How does a small protein hold on to a site that is partly exposed backbone, partly greasy and partly polar? This site on an acyl-CoA thioester hydrolase from Camelimonas offers a strand edge that needs hydrogen-bond partners, a helix bearing valines, and loops with amide and acidic groups. Every structure and binding outcome here is a computer prediction, and none has been measured in an assay.

The target sequence: MTRIRDIPGRMALDAYPFSIVIRATYGDLDANHHINNVALVRFVEETTASLNMRVFGEDAIVRPSGGVQLLTAAVSIDFVAQGFYPGDITAAAGIAHLGRTSFVYASALFQPGRCVAVAHSTLVYARDGAGVAVPDDVRHAMQAFLLKS

The starting binder, a 69-residue minibinder: SDLLMEIIIEYLYENKGLNPGPDLSIYVEIEPDPDGDDGTYIVRVYAAFYNKKGEYVEETLEFKVILYN

Here is the predicted structure of the unmutated complex.
Amino acid sequence: MTRIRDIPGRMALDAYPFSIVIRATYGDLDANHHINNVALVRFVEETTASLNMRVFGEDAIVRPSGGVQLLTAAVSIDFVAQGFYPGDITAAAGIAHLGRTSFVYASALFQPGRCVAVAHSTLVYARDGAGVAVPDDVRHAMQAFLLKS
Amino acid sequence: SDLLMEIIIEYLYENKGLNPGPDLSIYVEIEPDPDGDDGTYIVRVYAAFYNKKGEYVEETLEFKVILYN
Repeated sequence: MTRIRDIPGRMALDAYPFSIVIRATYGDLDANHHINNVALVRFVEETTASLNMRVFGEDAIVRPSGGVQLLTAAVSIDFVAQGFYPGDITAAAGIAHLGRTSFVYASALFQPGRCVAVAHSTLVYARDGAGVAVPDDVRHAMQAFLLKS
Repeated sequence: SDLLMEIIIEYLYENKGLNPGPDLSIYVEIEPDPDGDDGTYIVRVYAAFYNKKGEYVEETLEFKVILYN
């Protein structure tokens, strides 16, 4: 089974077409004064939510209609290195795979000189709990966010 | 939307000897429960890490949840 960290490019910031900056806070620390695993998960989720809004629009995510929803089918996270406070996290994301009804976001968290975590999230575009084809306009918007090979 | 991954990590801390830090890999699958009411899901967790004794462990968990709302 291939770990995400072993996939070429997943630990390189320049492979990702999208990023945001997240400032770690004191409350994000564990007992050893590093950024805790739960905080890192929240940073990944914030980053993929930001990309979702870019691709699907804020209204489609915040105020869904017509019985359409994005269902999470799987999540993988590899915690690779310690994150340090104080400091900003460069949180990157892109599309690793685009299928008919499903797609995979790849994401990674960086600080200077290090990759802290890498993740994949598999989502299904669904109506009434069943996967349906990603609309063509959304599929077109996704092209700008495919990972670079 | 859900706090599922956070709950899983806290469960590993409390019950499986997970240490804070790197060298943790988690994989979570979420699928509808074919025998359950609408909004029920089967969650399967595969986690690999070094426990508080320094041993490499692989944990497999399965449970049912309501994820709607």

The binder's first strand, residues 23 to 30, pairs with the target strand running from Ala73 to Phe79. Its helix lies against the target's Val38 and Val41, and a loop connects these two binder elements. Each candidate carries one or two swaps in the binder and is compared with the parent sequence, the best design up to that point.

## Serine in the loop

What happens with Pro22 to Ser, where the proline ends the binder's loop and rests on the target's Val80, Ala81 and Gln82? Predicted affinity decreases sharply. Serine only grazes the target's Asn37 and Phe79, and a backbone hydrogen bond between binder Asp23 and target Phe79 disappears. Proline probably both fills this spot and steadies the entry into the strand.

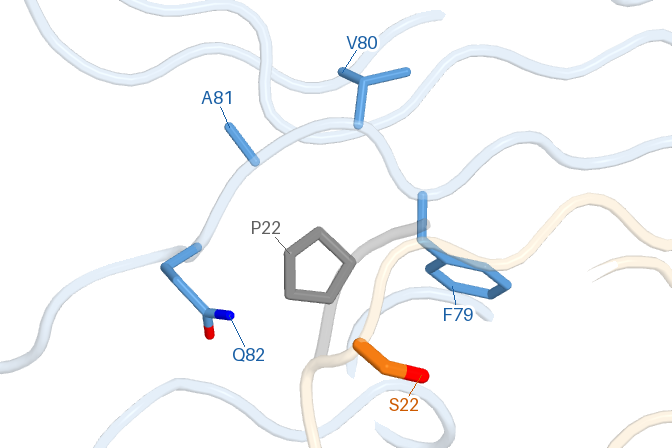
Pro22 to Ser beside the target's Phe79, Val80, Ala81 and Gln82, with the old side chain gray, the new one orange and target residues blue. These views use one predicted model apiece and draw its polar contacts as dashes; some don't hold up in repeat predictions, and the text doesn't count them.

## A charge on the helix

How does Ile9 to Arg fare, given that this helix isoleucine lies against the target's Asn37 and Val38? The predicted loss is large, and no reliable bound arrangement emerges. A long, charged side chain is presumably hard to accommodate against valine.

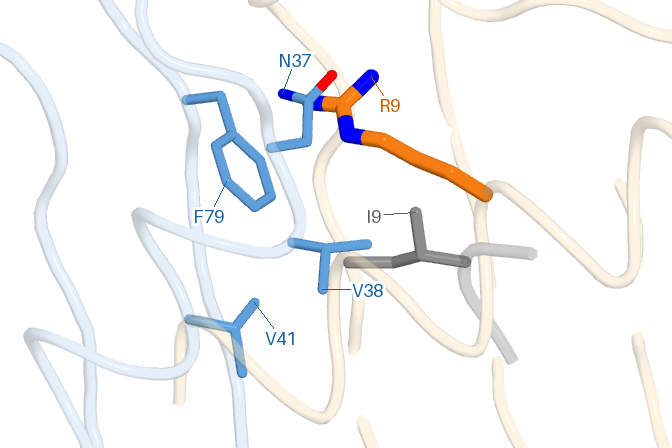
Ile9 to Arg, overlaid on the parent's pose, near the target's Asn37, Val38, Val41 and Phe79.

## Two aromatic rings

What comes of Glu6 to Trp with Pro22 to Tyr, replacing side chains that touch the target's Val38 and its Val80 to Gln82 loop, respectively? This candidate is a far poorer predicted binder, and its placement on the target is uncertain. Crowding is plausible, but neither swap can be singled out.

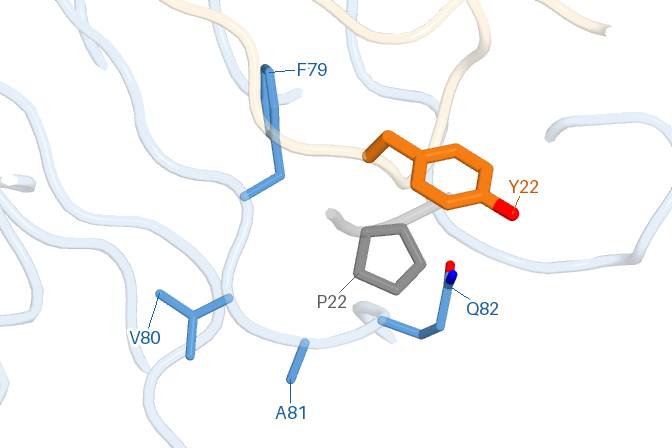
Pro22 to Tyr with the target's Phe79, Val80, Ala81 and Gln82.

## Loop and strand together

What about Pro20 to Thr with Asp23 to Trp? The proline touches the target's Asp30, and the aspartate pairs through its backbone with the target's Phe79. Predicted affinity decreases. Both contacts survive and threonine adds a hydrogen bond to target Asn32, but binder Tyr13 loses its bond to target Asn37. Removing an acid near the target's Arg5 may also cost something, though the swaps are not separated.

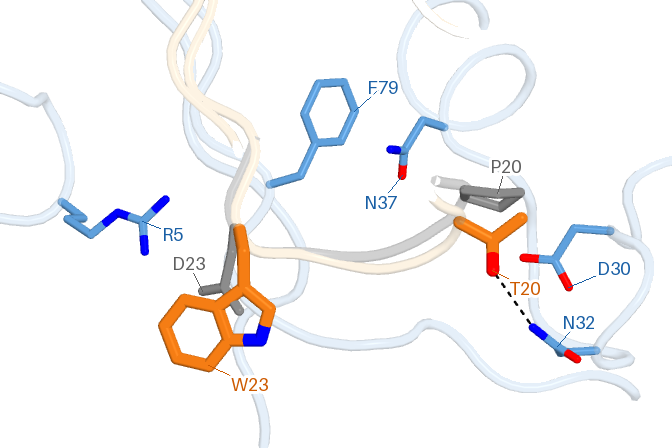
Pro20 to Thr and Asp23 to Trp with the target's Arg5, Asp30, Asn32, Asn37 and Phe79.

## Phenylalanine in the loop

How does Pro22 to Phe compare, putting a larger nonpolar ring where proline meets the target's Val80, Ala81 and Gln82? The result is a predicted loss. Phenylalanine reaches all three residues, but binder Pro20 slips off target Asp30. Covering the patch seems insufficient without proline's compact shape and constrained backbone.

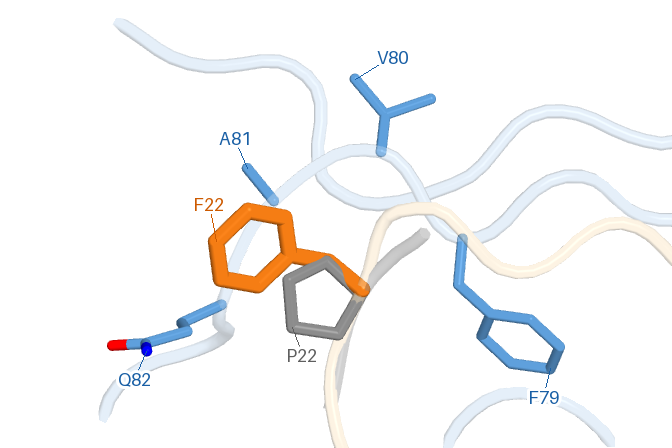
Pro22 to Phe with the target's Phe79, Val80, Ala81 and Gln82.

## Threonine and arginine

What follows from Pro22 to Thr with Ser25 to Arg? The proline sits on the target's Val80 to Gln82, while the serine hydrogen-bonds to the target's Asp78. The pair makes a poorer predicted binder. Threonine keeps the loop contacts, and arginine lies against target Arg3 and Asp78 without the hydrogen bond. The missing bond, the neighboring positive charge or a looser loop could each contribute.

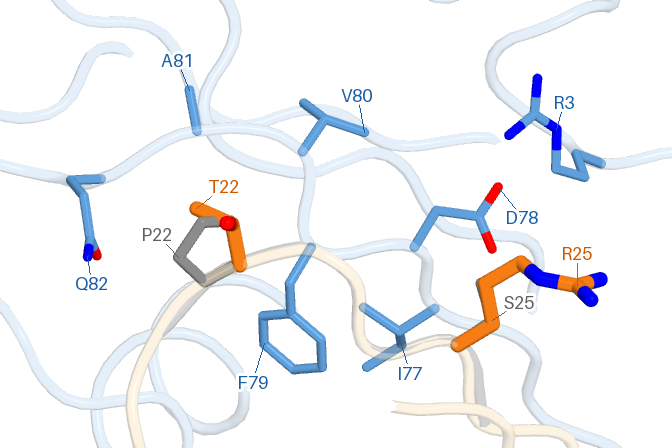
Pro22 to Thr and Ser25 to Arg with the target's Arg3, Asp78 and Val80 to Gln82.

## An amide in the loop

What does Pro20 to Gln do, at a loop position that touches only the target's Asp30? Predicted affinity increases, and this candidate becomes the parent sequence. Glutamine keeps that contact, adds one with target Asn36 and hydrogen-bonds to the backbone of target Asn37. Its reach and amide tip likely suit this polar corner.

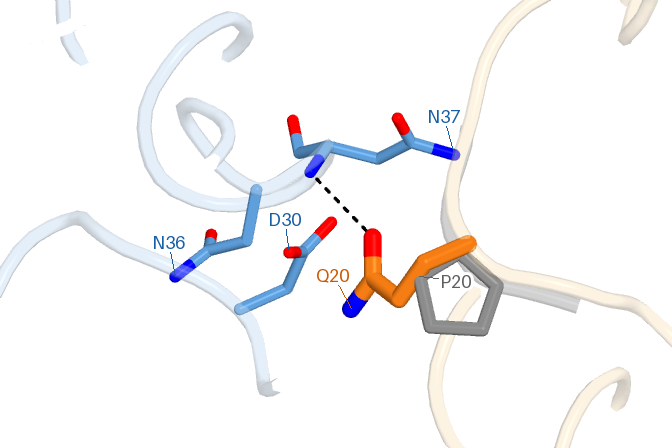
Pro20 to Gln with the target's Asp30, Asn36 and Asn37.

## The helix and second strand

How do Met5 to Phe and Ala47 to Ser fare together? The methionine nestles against the target's Val41, Val75 and Ile77, while the alanine has no lasting target contact. Predicted affinity decreases steeply. Phenylalanine touches the same residues and serine brushes target Met1, but binder Ile9 leaves target Val38. A rigid ring may displace the helix, or serine may unsettle the binder's fold.

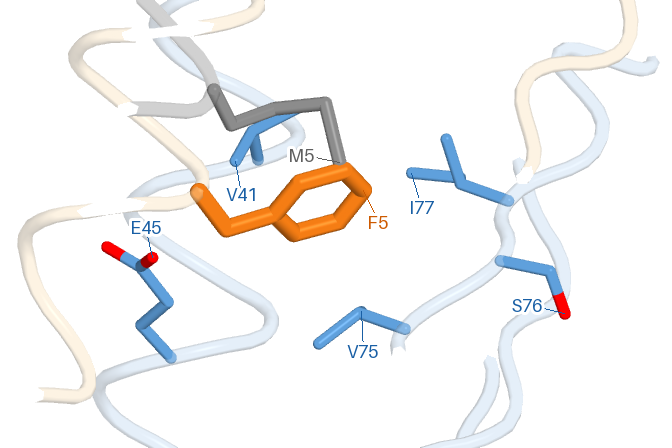
Met5 to Phe with the target's Val41, Glu45, Val75, Ser76 and Ile77.

## Around the target's Asn37

What happens with Tyr13 to Leu plus Gln20 to Pro? Both old residues hydrogen-bond to the target's Asn37, and the glutamine also touches its Asp30 and Asn36. A large predicted loss follows. Neither replacement keeps a stable target contact, and binder Met5 loses target Ile77. Undoing the glutamine's gain probably explains part of this, while leucine's share is unknown.

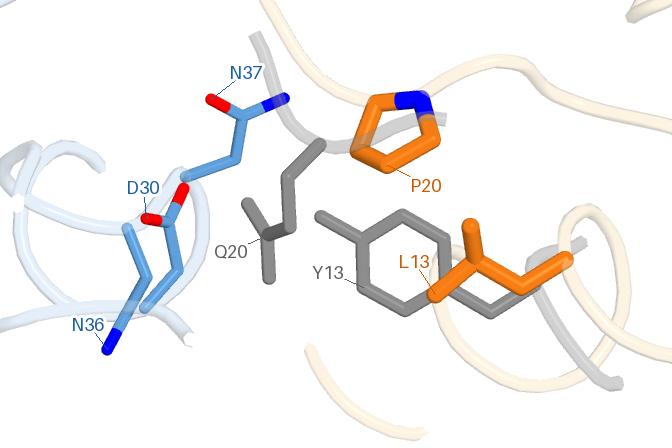
Gln20 to Pro and Tyr13 to Leu with the target's Asp30, Asn36 and Asn37.

## Arginine and alanine

What about Tyr13 to Arg with Leu24 to Ala? The tyrosine hydrogen-bonds to the target's Asn37, and the leucine meets the target's Phe79 through both side chain and backbone. This is a better predicted binder and becomes the parent sequence. Arginine has no persistent target contact, and alanine keeps only the backbone pairing. The contacts do not explain the gain, and neither swap can take the credit alone.

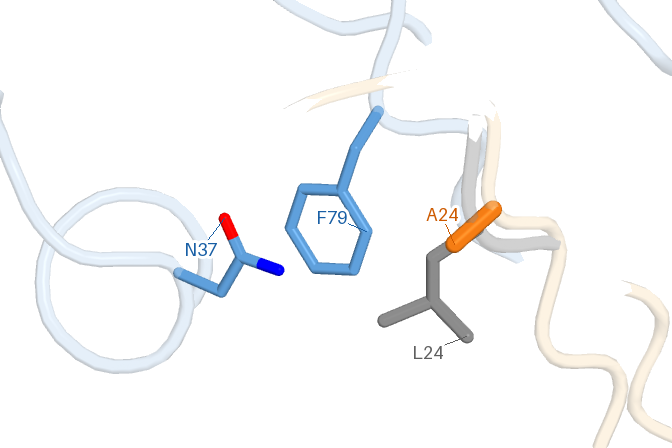
Leu24 to Ala with the target's Asn37 and Phe79.

## Serine on the current parent

How does Pro22 to Ser behave in this parent, where proline still covers the target's Val80, Ala81 and Gln82? The predicted loss is again large. Serine merely skims target Phe79, and binder Gly21 loses its backbone hydrogen bond to target Asn37. The proline appears to help position its neighbors.

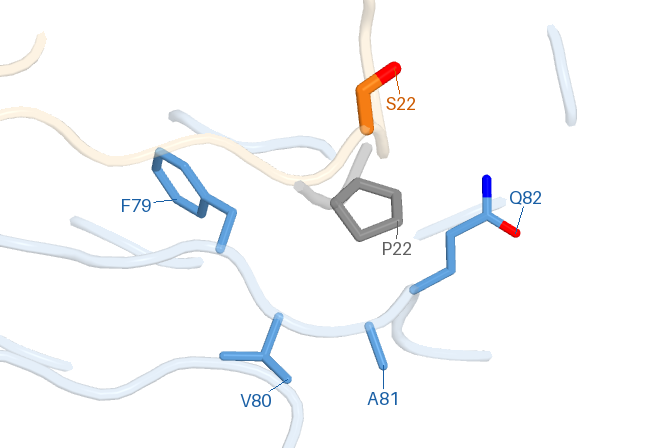
Pro22 to Ser with the target's Phe79, Val80, Ala81 and Gln82.

## Two valines

What comes of Gln20 to Val with Ile30 to Val? The glutamine engages the target's Asp30, Asn36 and Asn37, while the isoleucine touches the target's Thr72 and pairs with its Ala73. Predicted affinity decreases greatly. Val20 reaches only Asp30, Val30 keeps only the backbone pairing, and binder Pro22 loses target Val80. Losing the amide is a likely cause, although both shortened side chains may matter.

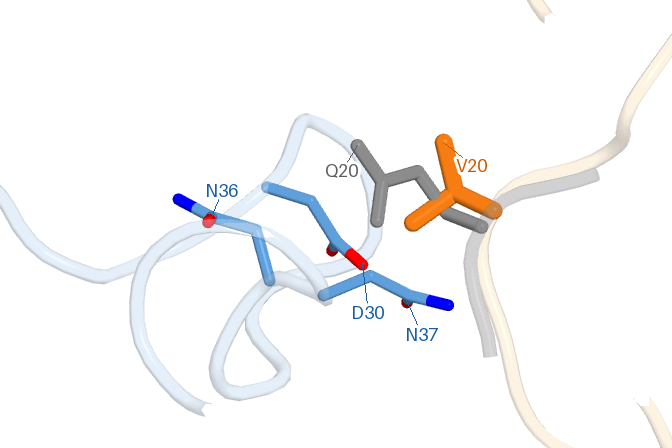
Gln20 to Val with the target's Asp30, Asn36 and Asn37.

## Serine with lysine

How does Pro22 to Ser combine with Tyr27 to Lys? The proline rests on the target's Val80 to Gln82, and the tyrosine on its Ala74 and Ser76. The candidate is a poorer predicted binder. Serine hardly reaches target Phe79, and lysine keeps only Ser76. Binder Gly21 and Asp23 lose backbone bonds, as seen with the serine before, and binder Ile30 leaves target Thr72. The missing proline is the likelier cause.

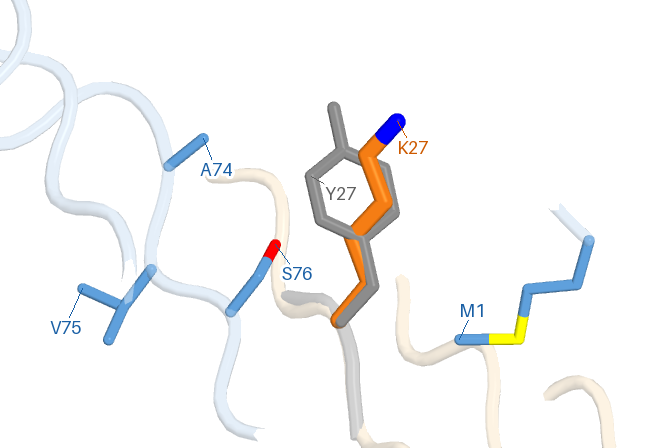
Tyr27 to Lys with the target's Met1, Ala74, Val75 and Ser76.

## The third strand

What is the effect of Ile66 to Val, at a strand position with no regular target contact? Predicted affinity is essentially unchanged. Valine also stays clear of the target, and the fold presumably tolerates one carbon fewer.

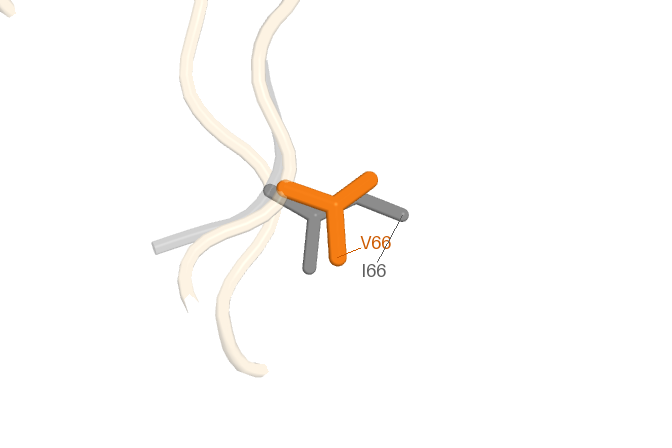
Ile66 to Val, with no target residue near enough to draw.

## Alanine with lysine

What about Leu18 to Ala with Tyr27 to Lys, where the loop leucine has no steady target partner and the tyrosine covers the target's Ala74 and Ser76? Together they bring a predicted loss. Alanine stays off the target, and lysine retains only Ser76. Binder Ile26 gains a contact with target Phe79, while binder Ile30 loses target Thr72. This candidate alone cannot show which swap is responsible.

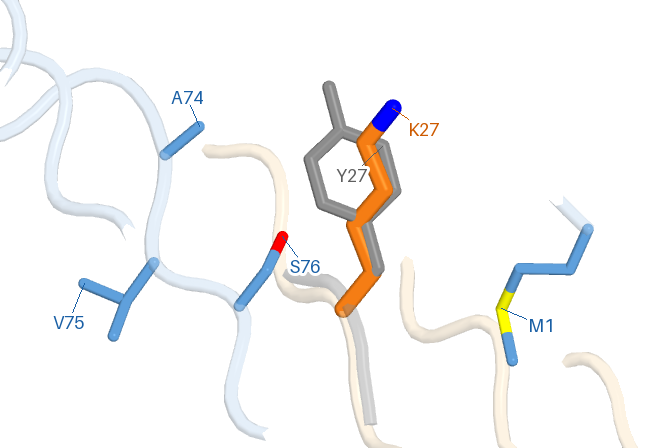
Tyr27 to Lys with the target's Met1, Ala74, Val75 and Ser76.

## Lysine alone

What does Tyr27 to Lys do by itself, removing the ring from the target's Ala74 and Ser76? Predicted affinity holds about level. Lysine keeps Ser76, and binder Ile30 again leaves target Thr72, so the lost contacts seem dispensable. This points to Pro22 to Ser and Leu18 to Ala as the costly swaps in the earlier pairs. Leu18 may support the binder's loop from within.

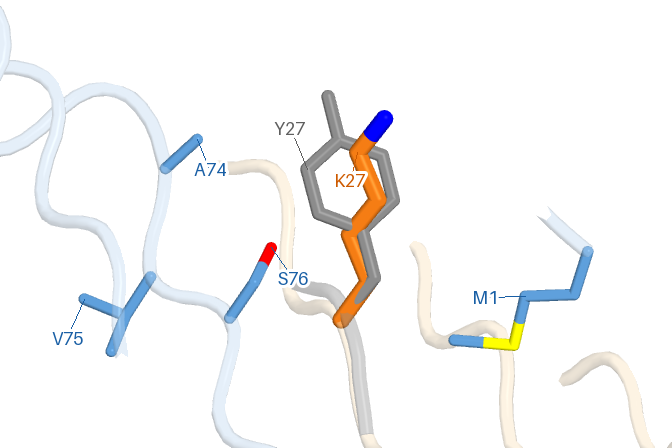
Tyr27 to Lys with the target's Met1, Ala74, Val75 and Ser76.

## Near the target's first residue

How does Tyr46 to Asn fare, given that this second-strand tyrosine only brushes the target's Met1? There is no clear predicted change. Asparagine makes the same glancing contact, and binder Ile30 loses target Thr72. The ring probably adds little to the interface.

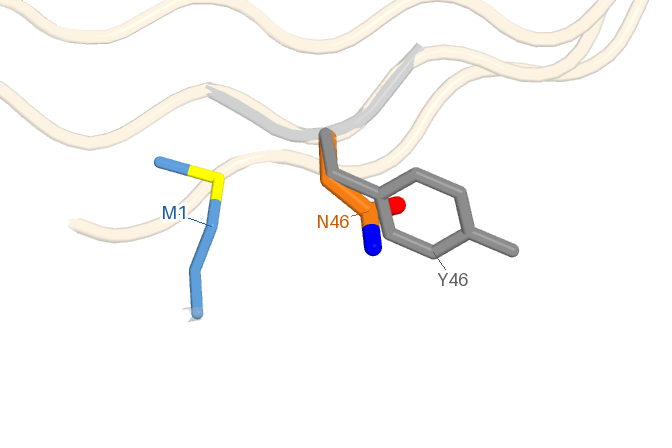
Tyr46 to Asn with the target's Met1.

## Glutamine with serine

What happens with Glu10 to Gln and Pro22 to Ser? The helix glutamate grazes the target's Val38, and the proline sits on its Val80 to Gln82. Predicted affinity decreases. Glutamine has no lasting contact, serine scarcely touches target Phe79, and binder Gly21 and Asp23 lose backbone bonds. On the binder's helix, Glu6 gains target Val41 and Asp2 leaves target Glu45. The loop changes resemble those from serine alone, making it the main suspect.

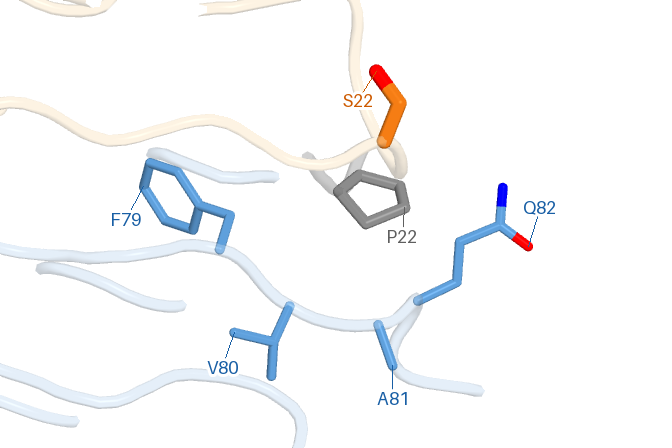
Pro22 to Ser with the target's Phe79, Val80, Ala81 and Gln82.

## Arginine on the strand

And Tyr27 to Arg, replacing the ring that lies over the target's Ala74 and Ser76? Predicted affinity stays about the same. Arginine touches target Ser76 and Met1, while binder Ile30 loses target Thr72. As with lysine, a long charged side chain seems acceptable here, perhaps because its tip can remain in water.

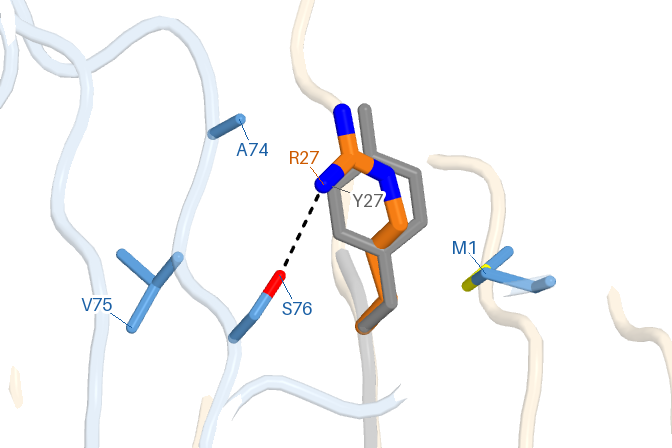
Tyr27 to Arg with the target's Met1, Ala74, Val75 and Ser76.

## What the target asks for

The best predicted binder carries Tyr13 to Arg, Pro20 to Gln and Leu24 to Ala. It improves on the starting design, and its interface is modelled with confidence.

Its sequence: SDLLMEIIIEYLRENKGLNQGPDASIYVEIEPDPDGDDGTYIVRVYAAFYNKKGEYVEETLEFKVILYN

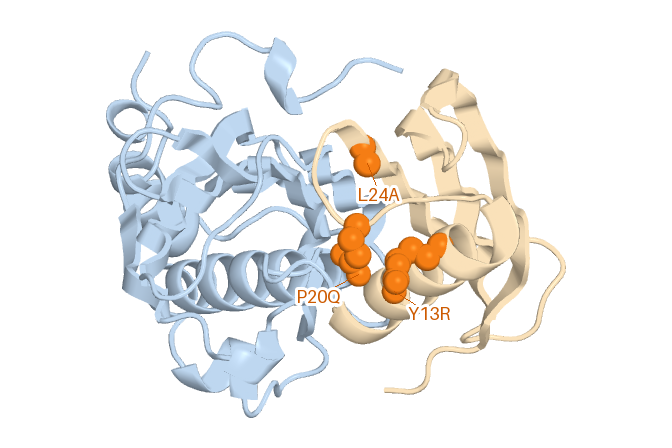
The final complex, with the target pale blue, the binder pale orange and side chains that differ from the start shown as orange spheres.

The predictions favor a binder strand whose residues 23, 24, 26, 28 and 30 pair through their backbones with the target's Phe79, Ile77, Val75 and Ala73. In the final model, binder Asp23 also forms a salt bridge with target Arg5, and binder Ser25 hydrogen-bonds to target Asp78. Neither was swapped alone, so their individual value is uncertain.

In the binder's loop, the predictions favor glutamine at 20, reaching the backbone of target Asn37, and proline at 22, seated on target Val80 to Gln82. Every candidate lacking that proline is a poorer predicted binder. Leu18 also seems worth keeping, despite lying off the interface.

On the binder's helix, they favor nonpolar Met5 and Ile9 against the target's valines. Arginine at 9 is best avoided, as perhaps are bulky rings at 5 and 6, which were tried only alongside other swaps. Arg13 and Ala24 are favored as a pair, while binder positions 27, 46 and 66 accept the swaps tried with little predicted change.